Nanobody mutations at the surface of GlpE

The nanobody covers a largely hydrophobic patch, formed by two helical stretches and neighbouring loops, on the thiosulfate sulfurtransferase GlpE from Gammaproteobacteria. Every structure here is a model, and every gain, loss or tie is calculated rather than measured.

The target sequence is MSNWTHITADELLPNITEWNIVDIRDGNAFSQGHIPGAFHLTNDNVYDYIHKHDFTTPLVVVCYVGNSSRGAAEVLSNSGFENVYSLDGGMSFWRSAHPNIIEFQDD

The starting nanobody is EVQLQASGGGLVQAGGSLRLSCAASRSILGFIRMGWYRQAPGKQRELVASINILGRKNYPDSVKGRFAISRDNAENTVYLQMNSLKPEDTAVYYCNTRDLYGRDFWGQGTQVTVSS

Predicted starting complex, target first:
């Protein structure tokens, strides 16, 4: 049984430094702006991600508009993560709600 | 998208063993779950073994103790070792994967026939 839930941008904001955030959008979208501290999660790195991270820390899944992150949230919840959230409205809404709280990939 | 190639089926006498292979066209590290299903004529497709990204394995009671799933990440292959085969294990066996985005991918089936 999956046990993921929804979270809004305003509910996530105070937790962005303490919770784990994963962004499942394509690499170009991630590079052009993501929530500060978000990890770009793909099929290529999900194995290492799951094996490196504490399952008890809340995990927020971010997509473009909040639809595909629900599927990924269900999958990650079934993989052992205890507190998984899907961000309502995805990165699209985050940009609207918190336009000054966006990180760009420059590594 | 991934392509899955199931192989290793055949005819075997009751009590015998077979090993099925499911070769993926790309790295299997990204699959949240991989598994084997079977379908006998006139019956619904049923799970016979799964292995998730953490290595946790699951089996229905009908095959527990006789079947063993394993994965070889370097070979991008998932195996099903089937021991102590019974005529009721006769079916077409399919491998399946599920990715991070919740998409399911299916291989072509391989026939297993167990004679009494």
């Amino acid at each position: 049984m999956s046990n993921w839930t929804h979270i809004t941008a305003d509910e996530l904001l105070p937790n962005i430094t303490e919770w784990n955030i994963v962004d499942i959008r394509d690499g170009n979208a991630f590079s052009q702006g993501h929530i500060p501290g978000a990890f770009h999660l793909t099929n290529d790195n999900v194995y290492d991600y799951i094996h490196k991270h504490d399952f008890t820390t809340p995990l927020v899944v971010v997509c473009y508009v909040g639809n595909s992150s629900r599927g990924a949230a269900e999958v990650l919840s079934n993989s052992g993560f205890e507190n998984v959230y899907s961000l309502d409205g995805g990165m699209s809404f985050w940009r609207s709600a918190h336009p000054n709280i966006i990180e760009f990939q420059d590594d | 998208e991934v392509q899955l190639q199931a192989s290793g089926g055949g005819l075997v006498q009751a009590g015998g063993s077979l090993r099925l292979s499911c070769a993926a066209s790309r790295s299997i590290l990204g699959f949240i779950r991989m598994g084997w299903y079977r379908q006998a004529p006139g019956k619904q497709r049923e799970l016979v073994a799964s292995i998730n990204i953490l290595g946790r394995k699951n089996y229905p009671d009908s095959v527990k103790g006789r079947f063993a799933i394993s994965r070889d990440n370097a070979e991008n292959t998932v195996y099903l070792q089937m021991n102590s085969l019974k005529p009721e294990d006769t079916a077409v066996y399919y491998c399946n994967t599920r990715d991070l985005y919740g998409r399911d991918f299916w291989g072509q089936g391989t026939q297993v026939t167990v004679s009494s």

Numbering is sequential along each chain, not by an antibody scheme. Initially, binder Leu29, Ile32, Ile53 and Leu54, from CDR1 and CDR2, cover target Val46, Tyr47, Ile50, Phe55 and Val75. In CDR3, binder Asp99, Leu100 and Tyr101 gather around target Asn43. Each mutant is built on and compared with the template, the best design so far.

1. The p.Leu54Val variant is predicted to associate about as readily as the template. In CDR2, leucine rests against target Ile50 and Phe55, whereas the shorter valine only grazes Ile50, His51 and Ser79. Binder Leu100 also loses target Leu76. The contacts do not explain why these losses cost so little, and the template stays.

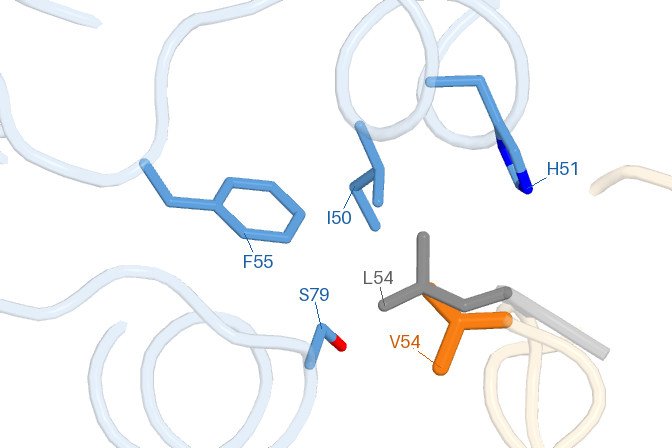
Binder p.Leu54Val near target Ile50, His51, Phe55 and Ser79, with the old side chain gray, the new one orange and target residues blue. The close-ups each come from a single predicted structure, whose polar contacts are dashed; the text counts only contacts that most of the models share.

2. For p.Ile53Val/p.Tyr101His, the computed verdict is a loss. Binder Ile53 lies across target Val46, Tyr47 and Ile50, while Tyr101 meets target Ile24 and Asn43. The mutant has no reliable docked arrangement. Both replacements are smaller and may leave gaps, but their effects cannot be separated.

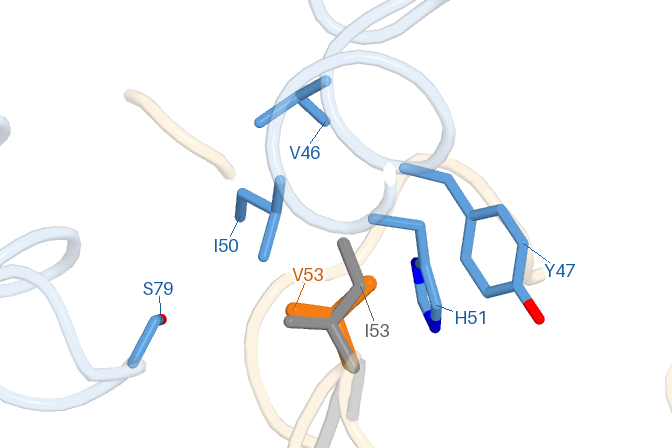
Binder p.Ile53Val beside target Val46, Tyr47 and Ile50.

3. The p.Arg103Asn mutant is expected to bind much as the template does. This CDR3 arginine only brushes target Asn43, and asparagine makes no persistent contact. The long, charged side chain seems to contribute little, and the template is unchanged.

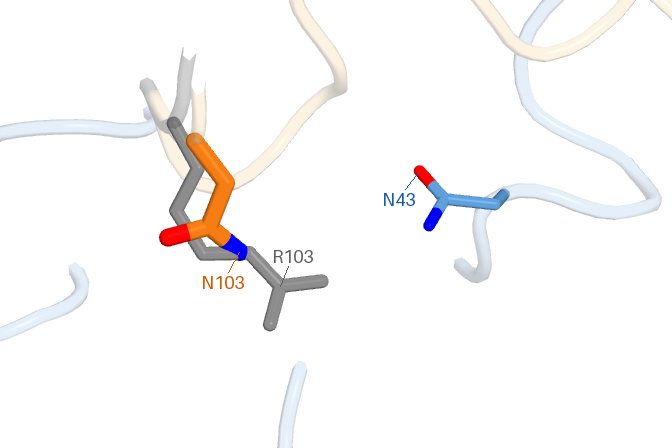
Binder p.Arg103Asn near target Asn43.

4. Under p.Asp99Ile/p.Leu100Met, the interface is predicted to become much weaker. Binder Asp99 sits against target Asn43. Leu100 nestles among target Leu41, Thr42 and Leu76, and its backbone hydrogen-bonds to Asn43. The mutant cannot be placed confidently. Losing a polar partner for Asn43 could be responsible, as could exchanging branched leucine for flexible methionine.

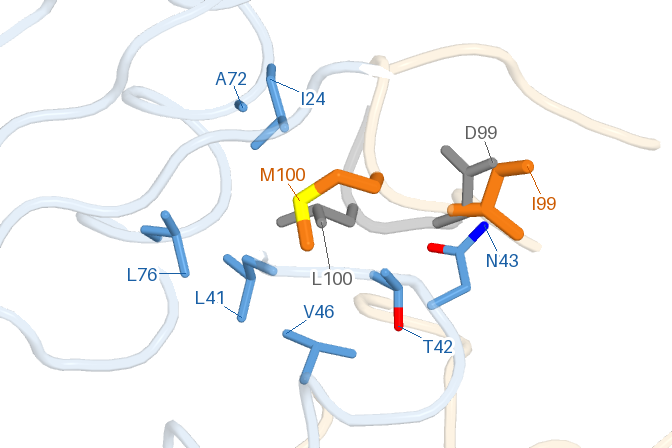
Binder p.Asp99Ile/p.Leu100Met among target Leu41, Thr42, Asn43 and Leu76.

5. The p.Tyr101Lys variant is modelled as associating less readily than the template. The tyrosine packs against target Ile24 and Asn43, and with lysine no dependable pose emerges. This single mutation suggests that a broad aromatic ring suits the site better than a slender, charged chain.

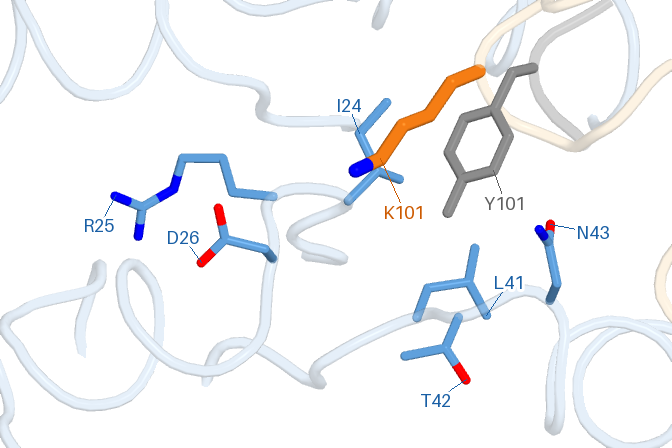
Binder p.Tyr101Lys near target Ile24 and Asn43.

6. The prediction for p.Ile53Arg/p.Arg98Tyr is a large loss. Binder Ile53 covers target Val46, Tyr47 and Ile50, while CDR3 Arg98 has no regular partner on the target. The mutant's placement is uncertain. A charge on that hydrophobic helix is plausibly costly, although Tyr98 might also disturb CDR3.

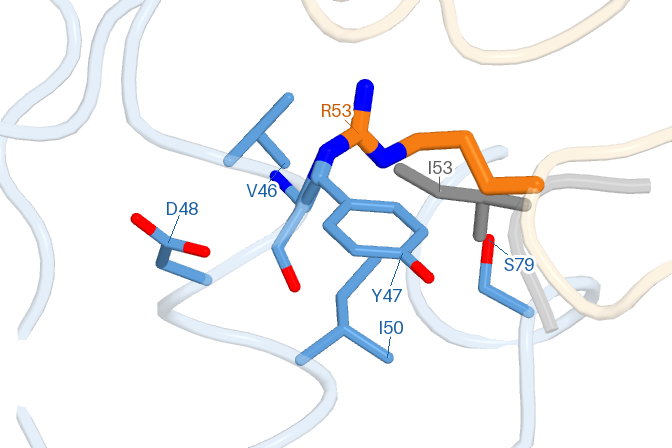
Binder p.Ile53Arg beside target Val46, Tyr47, Asp48 and Ile50.

7. The p.Leu54His/p.Asp99Gly mutant is expected to bind far less tightly than the template, and it yields no trustworthy pose. A polar ring replaces the leucine facing target Ile50 and Phe55, while glycine removes the side chain facing target Asn43 and may loosen CDR3. Either could do the damage.

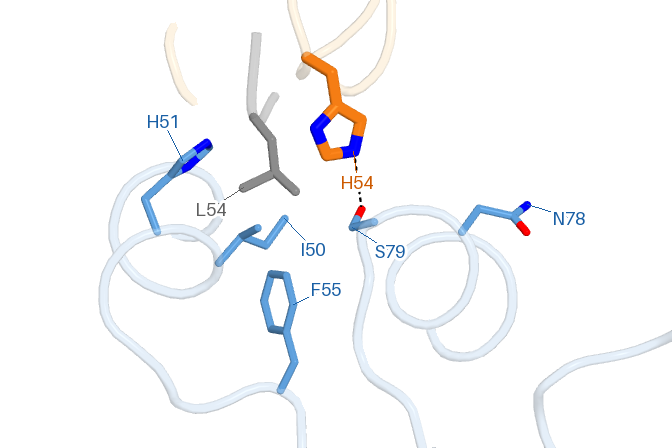
Binder p.Leu54His near target Ile50, His51 and Phe55.

8. With p.Arg26Lys, the modelled interface is neither appreciably stronger nor weaker. Neither side chain at this CDR1 position holds a contact with the target, and the positive charge is conserved. Arg26 stays.

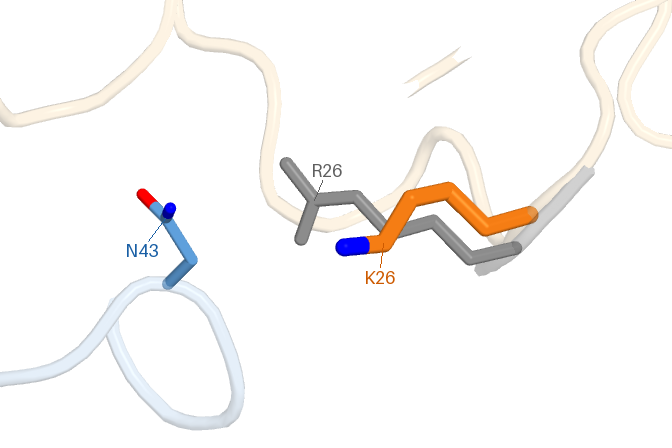
Binder p.Arg26Lys with target Asn43.

9. The p.Leu54Ile/p.Leu100Tyr variant is predicted to associate far less readily than the template, and its docking is unresolved. Isoleucine keeps a hydrophobic group for target Ile50 and Phe55, but tyrosine may be too bulky for leucine's niche among target Leu41, Thr42 and Leu76. Since position 54 tolerates valine, I suspect Tyr100, without proof.

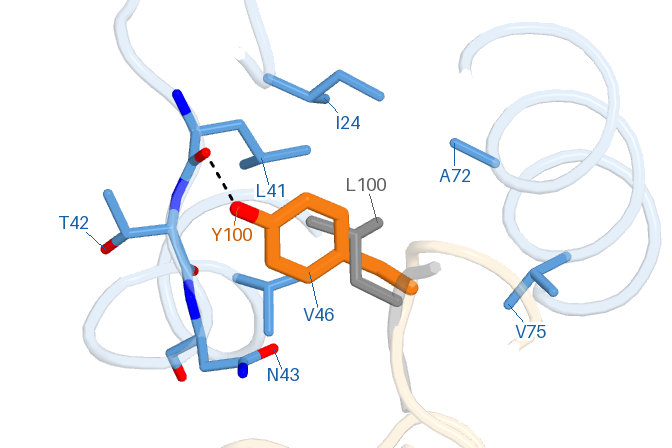
Binder p.Leu100Tyr among target Leu41, Thr42, Asn43 and Val46.

10. For p.Leu54Ile/p.Leu100Thr, the computed result is a large loss, with no convincing pose. Threonine is shorter and more polar than leucine and probably cannot fill the space by target Leu41 and Leu76. However, this mutant shares Ile54 with the previous one, so that mutation cannot be cleared.

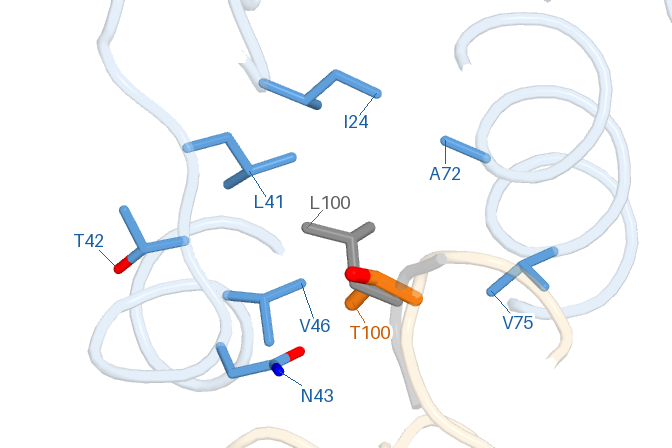
Binder p.Leu100Thr, laid onto the earlier design's pose, near target Leu41, Thr42 and Asn43.

11. The p.Gly102Ala mutant is expected to bind more tightly than the template. In CDR3, glycine only skims target Val75, whereas alanine packs against target Gly71. Having no side chain, Gly71 leaves the helix backbone accessible to a methyl group, and alanine may also steady the binder's loop. This becomes the template.

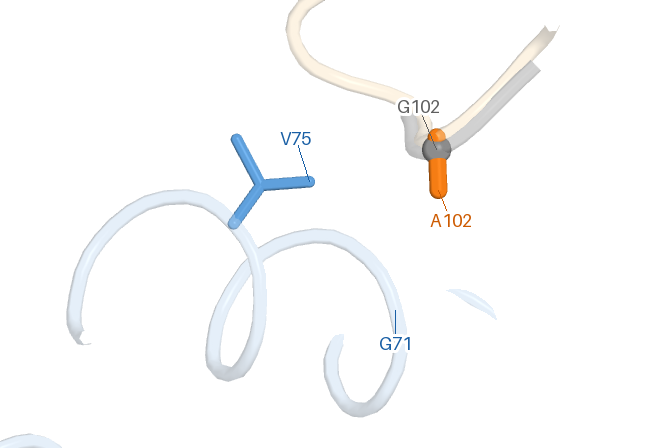
Binder p.Gly102Ala beside target Gly71 and Val75.

12. Under p.Leu29Glu/p.Ile32Met, the interface is predicted to become stronger. In CDR1, Glu29 keeps leucine's contact with target Tyr47. Met32 retains target Val46 and Val75 and adds Ile50 and Leu76, apparently reaching further between the helices than isoleucine. Binder Arg26 also gains a salt bridge to target Asp44. The extra packing is an attractive explanation, but neither mutation is tested alone. Both are carried forward.

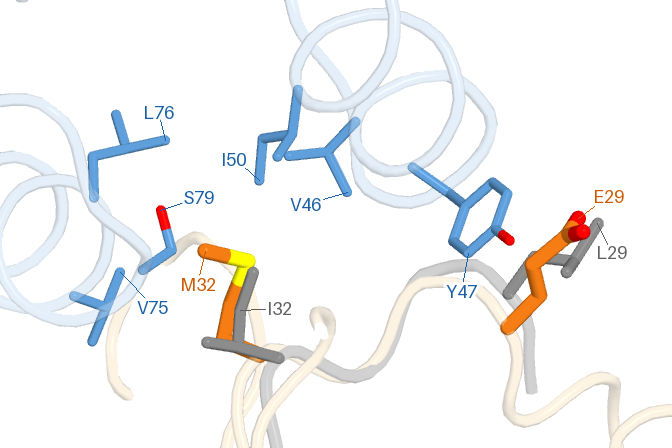
Binder p.Leu29Glu/p.Ile32Met against target Val46, Tyr47, Ile50, Val75 and Leu76.

13. The p.Met32Ile/p.Leu100Lys variant is modelled as associating far less readily than the template, and no reliable pose is found. It gives up the methionine spanning both target helices and brings a charge to the site by target Leu41 and Leu76. Earlier designs dock with Ile32, so lysine is the likelier cause, although the reversion may contribute.

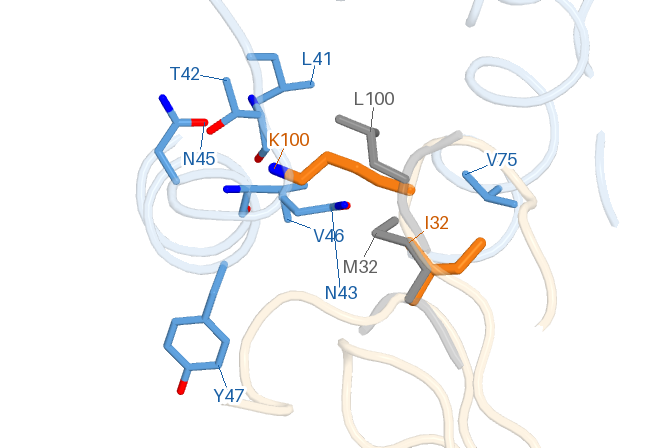
Binder p.Met32Ile/p.Leu100Lys, laid onto the earlier design's pose, near target Leu41, Asn43, Val46 and Val75.

14. The prediction for p.Ile53Pro/p.Tyr101Ile is a large loss. Pro53 preserves the contacts with target Tyr47 and Ile50, but Ile101 trades tyrosine's packing on target Ile24 and Asn43 for glancing contacts with Ile24, Gly71 and Ala72. Binder Asp99 loses its packing and a hydrogen bond to Asn43, and the Arg26 salt bridge disappears. This suggests that the ring helps seat CDR3, though proline could also distort CDR2.

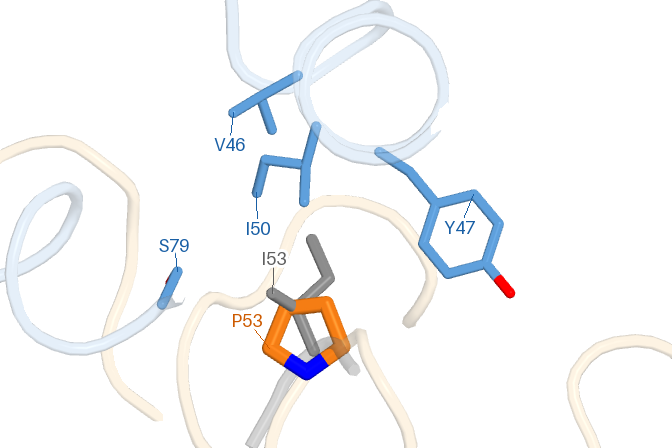
Binder p.Ile53Pro beside target Val46, Tyr47 and Ile50.

15. The p.Lys57Thr mutant is expected to bind about as well as the template. This CDR2 position makes no lasting contact with the target as either residue, so its charge seems unimportant. Lys57 stays.

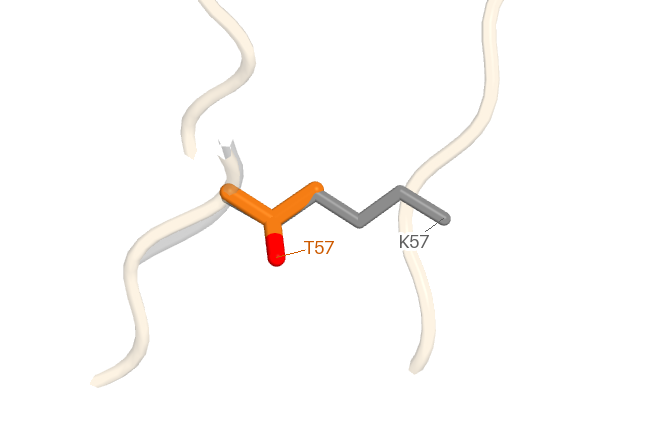
Binder p.Lys57Thr, with no target residue close enough to draw.

16. With p.Phe31Met/p.Arg33Glu, the modelled interface becomes stronger. Neither CDR1 position engages the target steadily before or after, so the contacts offer no explanation. The mutations flank binder Met32 and might act through loop shape or overall charge. The pair enters the template.

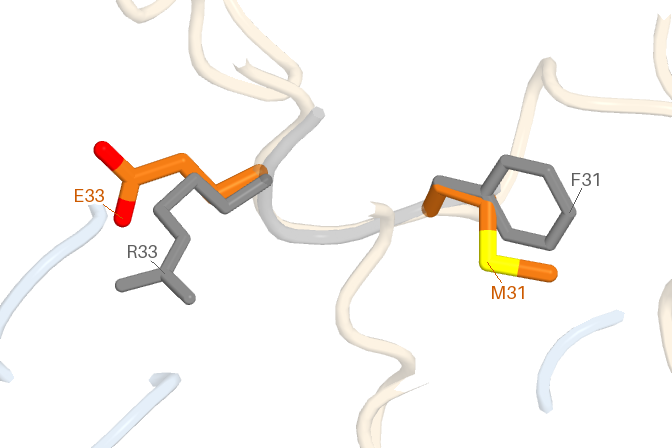
Binder p.Phe31Met/p.Arg33Glu, with no target residue close enough to draw.

17. The p.Ala102Gly variant is predicted to associate less readily than the template. Removing the methyl group sacrifices the packing on target Gly71 and leaves only a faint contact with Val75. This mirrors mutant 11 in a different background, and Ala102 is kept.

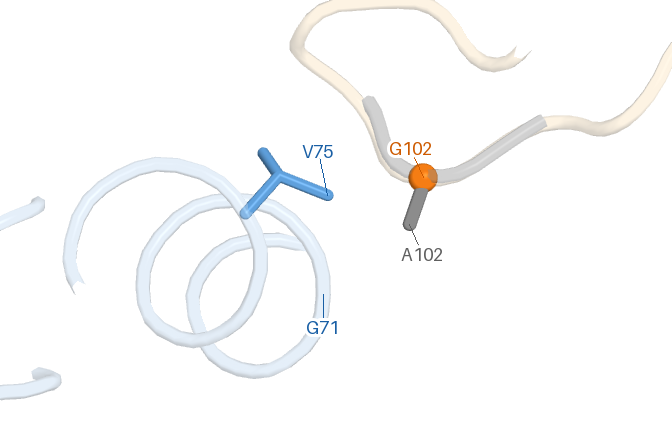
Binder p.Ala102Gly beside target Gly71 and Val75.

The best design is mutant 16, which carries p.Leu29Glu/p.Phe31Met/p.Ile32Met/p.Arg33Glu/p.Gly102Ala. It has a confidently modelled interface and is predicted to bind far better than the starting nanobody.

Its sequence is EVQLQASGGGLVQAGGSLRLSCAASRSIEGMMEMGWYRQAPGKQRELVASINILGRKNYPDSVKGRFAISRDNAENTVYLQMNSLKPEDTAVYYCNTRDLYARDFWGQGTQVTVSS

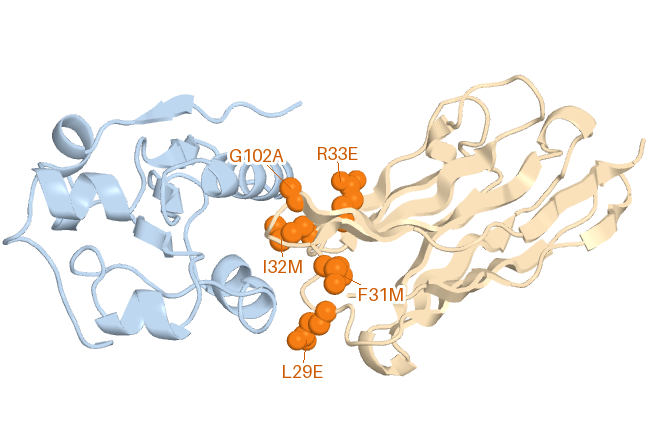
The final complex, with the target pale blue, the binder pale orange and side chains that differ from the start as orange spheres.

On this target, the predictions favor hydrophobic cover for the helices and a closely fitted CDR3 around Asn43. In CDR3, that means leucine at 100 against target Leu41, Thr42 and Leu76, with its backbone bonded to Asn43. It is flanked by polar Asp99, also bonded to Asn43, and aromatic Tyr101 on target Ile24 and Asn43. A small methyl group at 102 against target Gly71 is the best-supported gain, and binder Arg98 adds packing on target Val75 in the final model.

Over the helices, the models favor a long, flexible hydrophobic residue at binder position 32, with Ile53 on target Tyr47 and Ile50 and an aliphatic residue at 54 near Phe55. Binder Glu29, on Tyr47, is supported only together with Met32, and Met31 and Glu33 only as a pair. The substitutions tried at 26, 57 and 103 matter little.

The predictions argue against lysine at 101 and glycine at 102. Every mutant altering 53, 99 or 100 also fares worse, so charge at 53 or 100, a different size at 100 and loss of Asp99 are best avoided, although each is tested only alongside another mutation.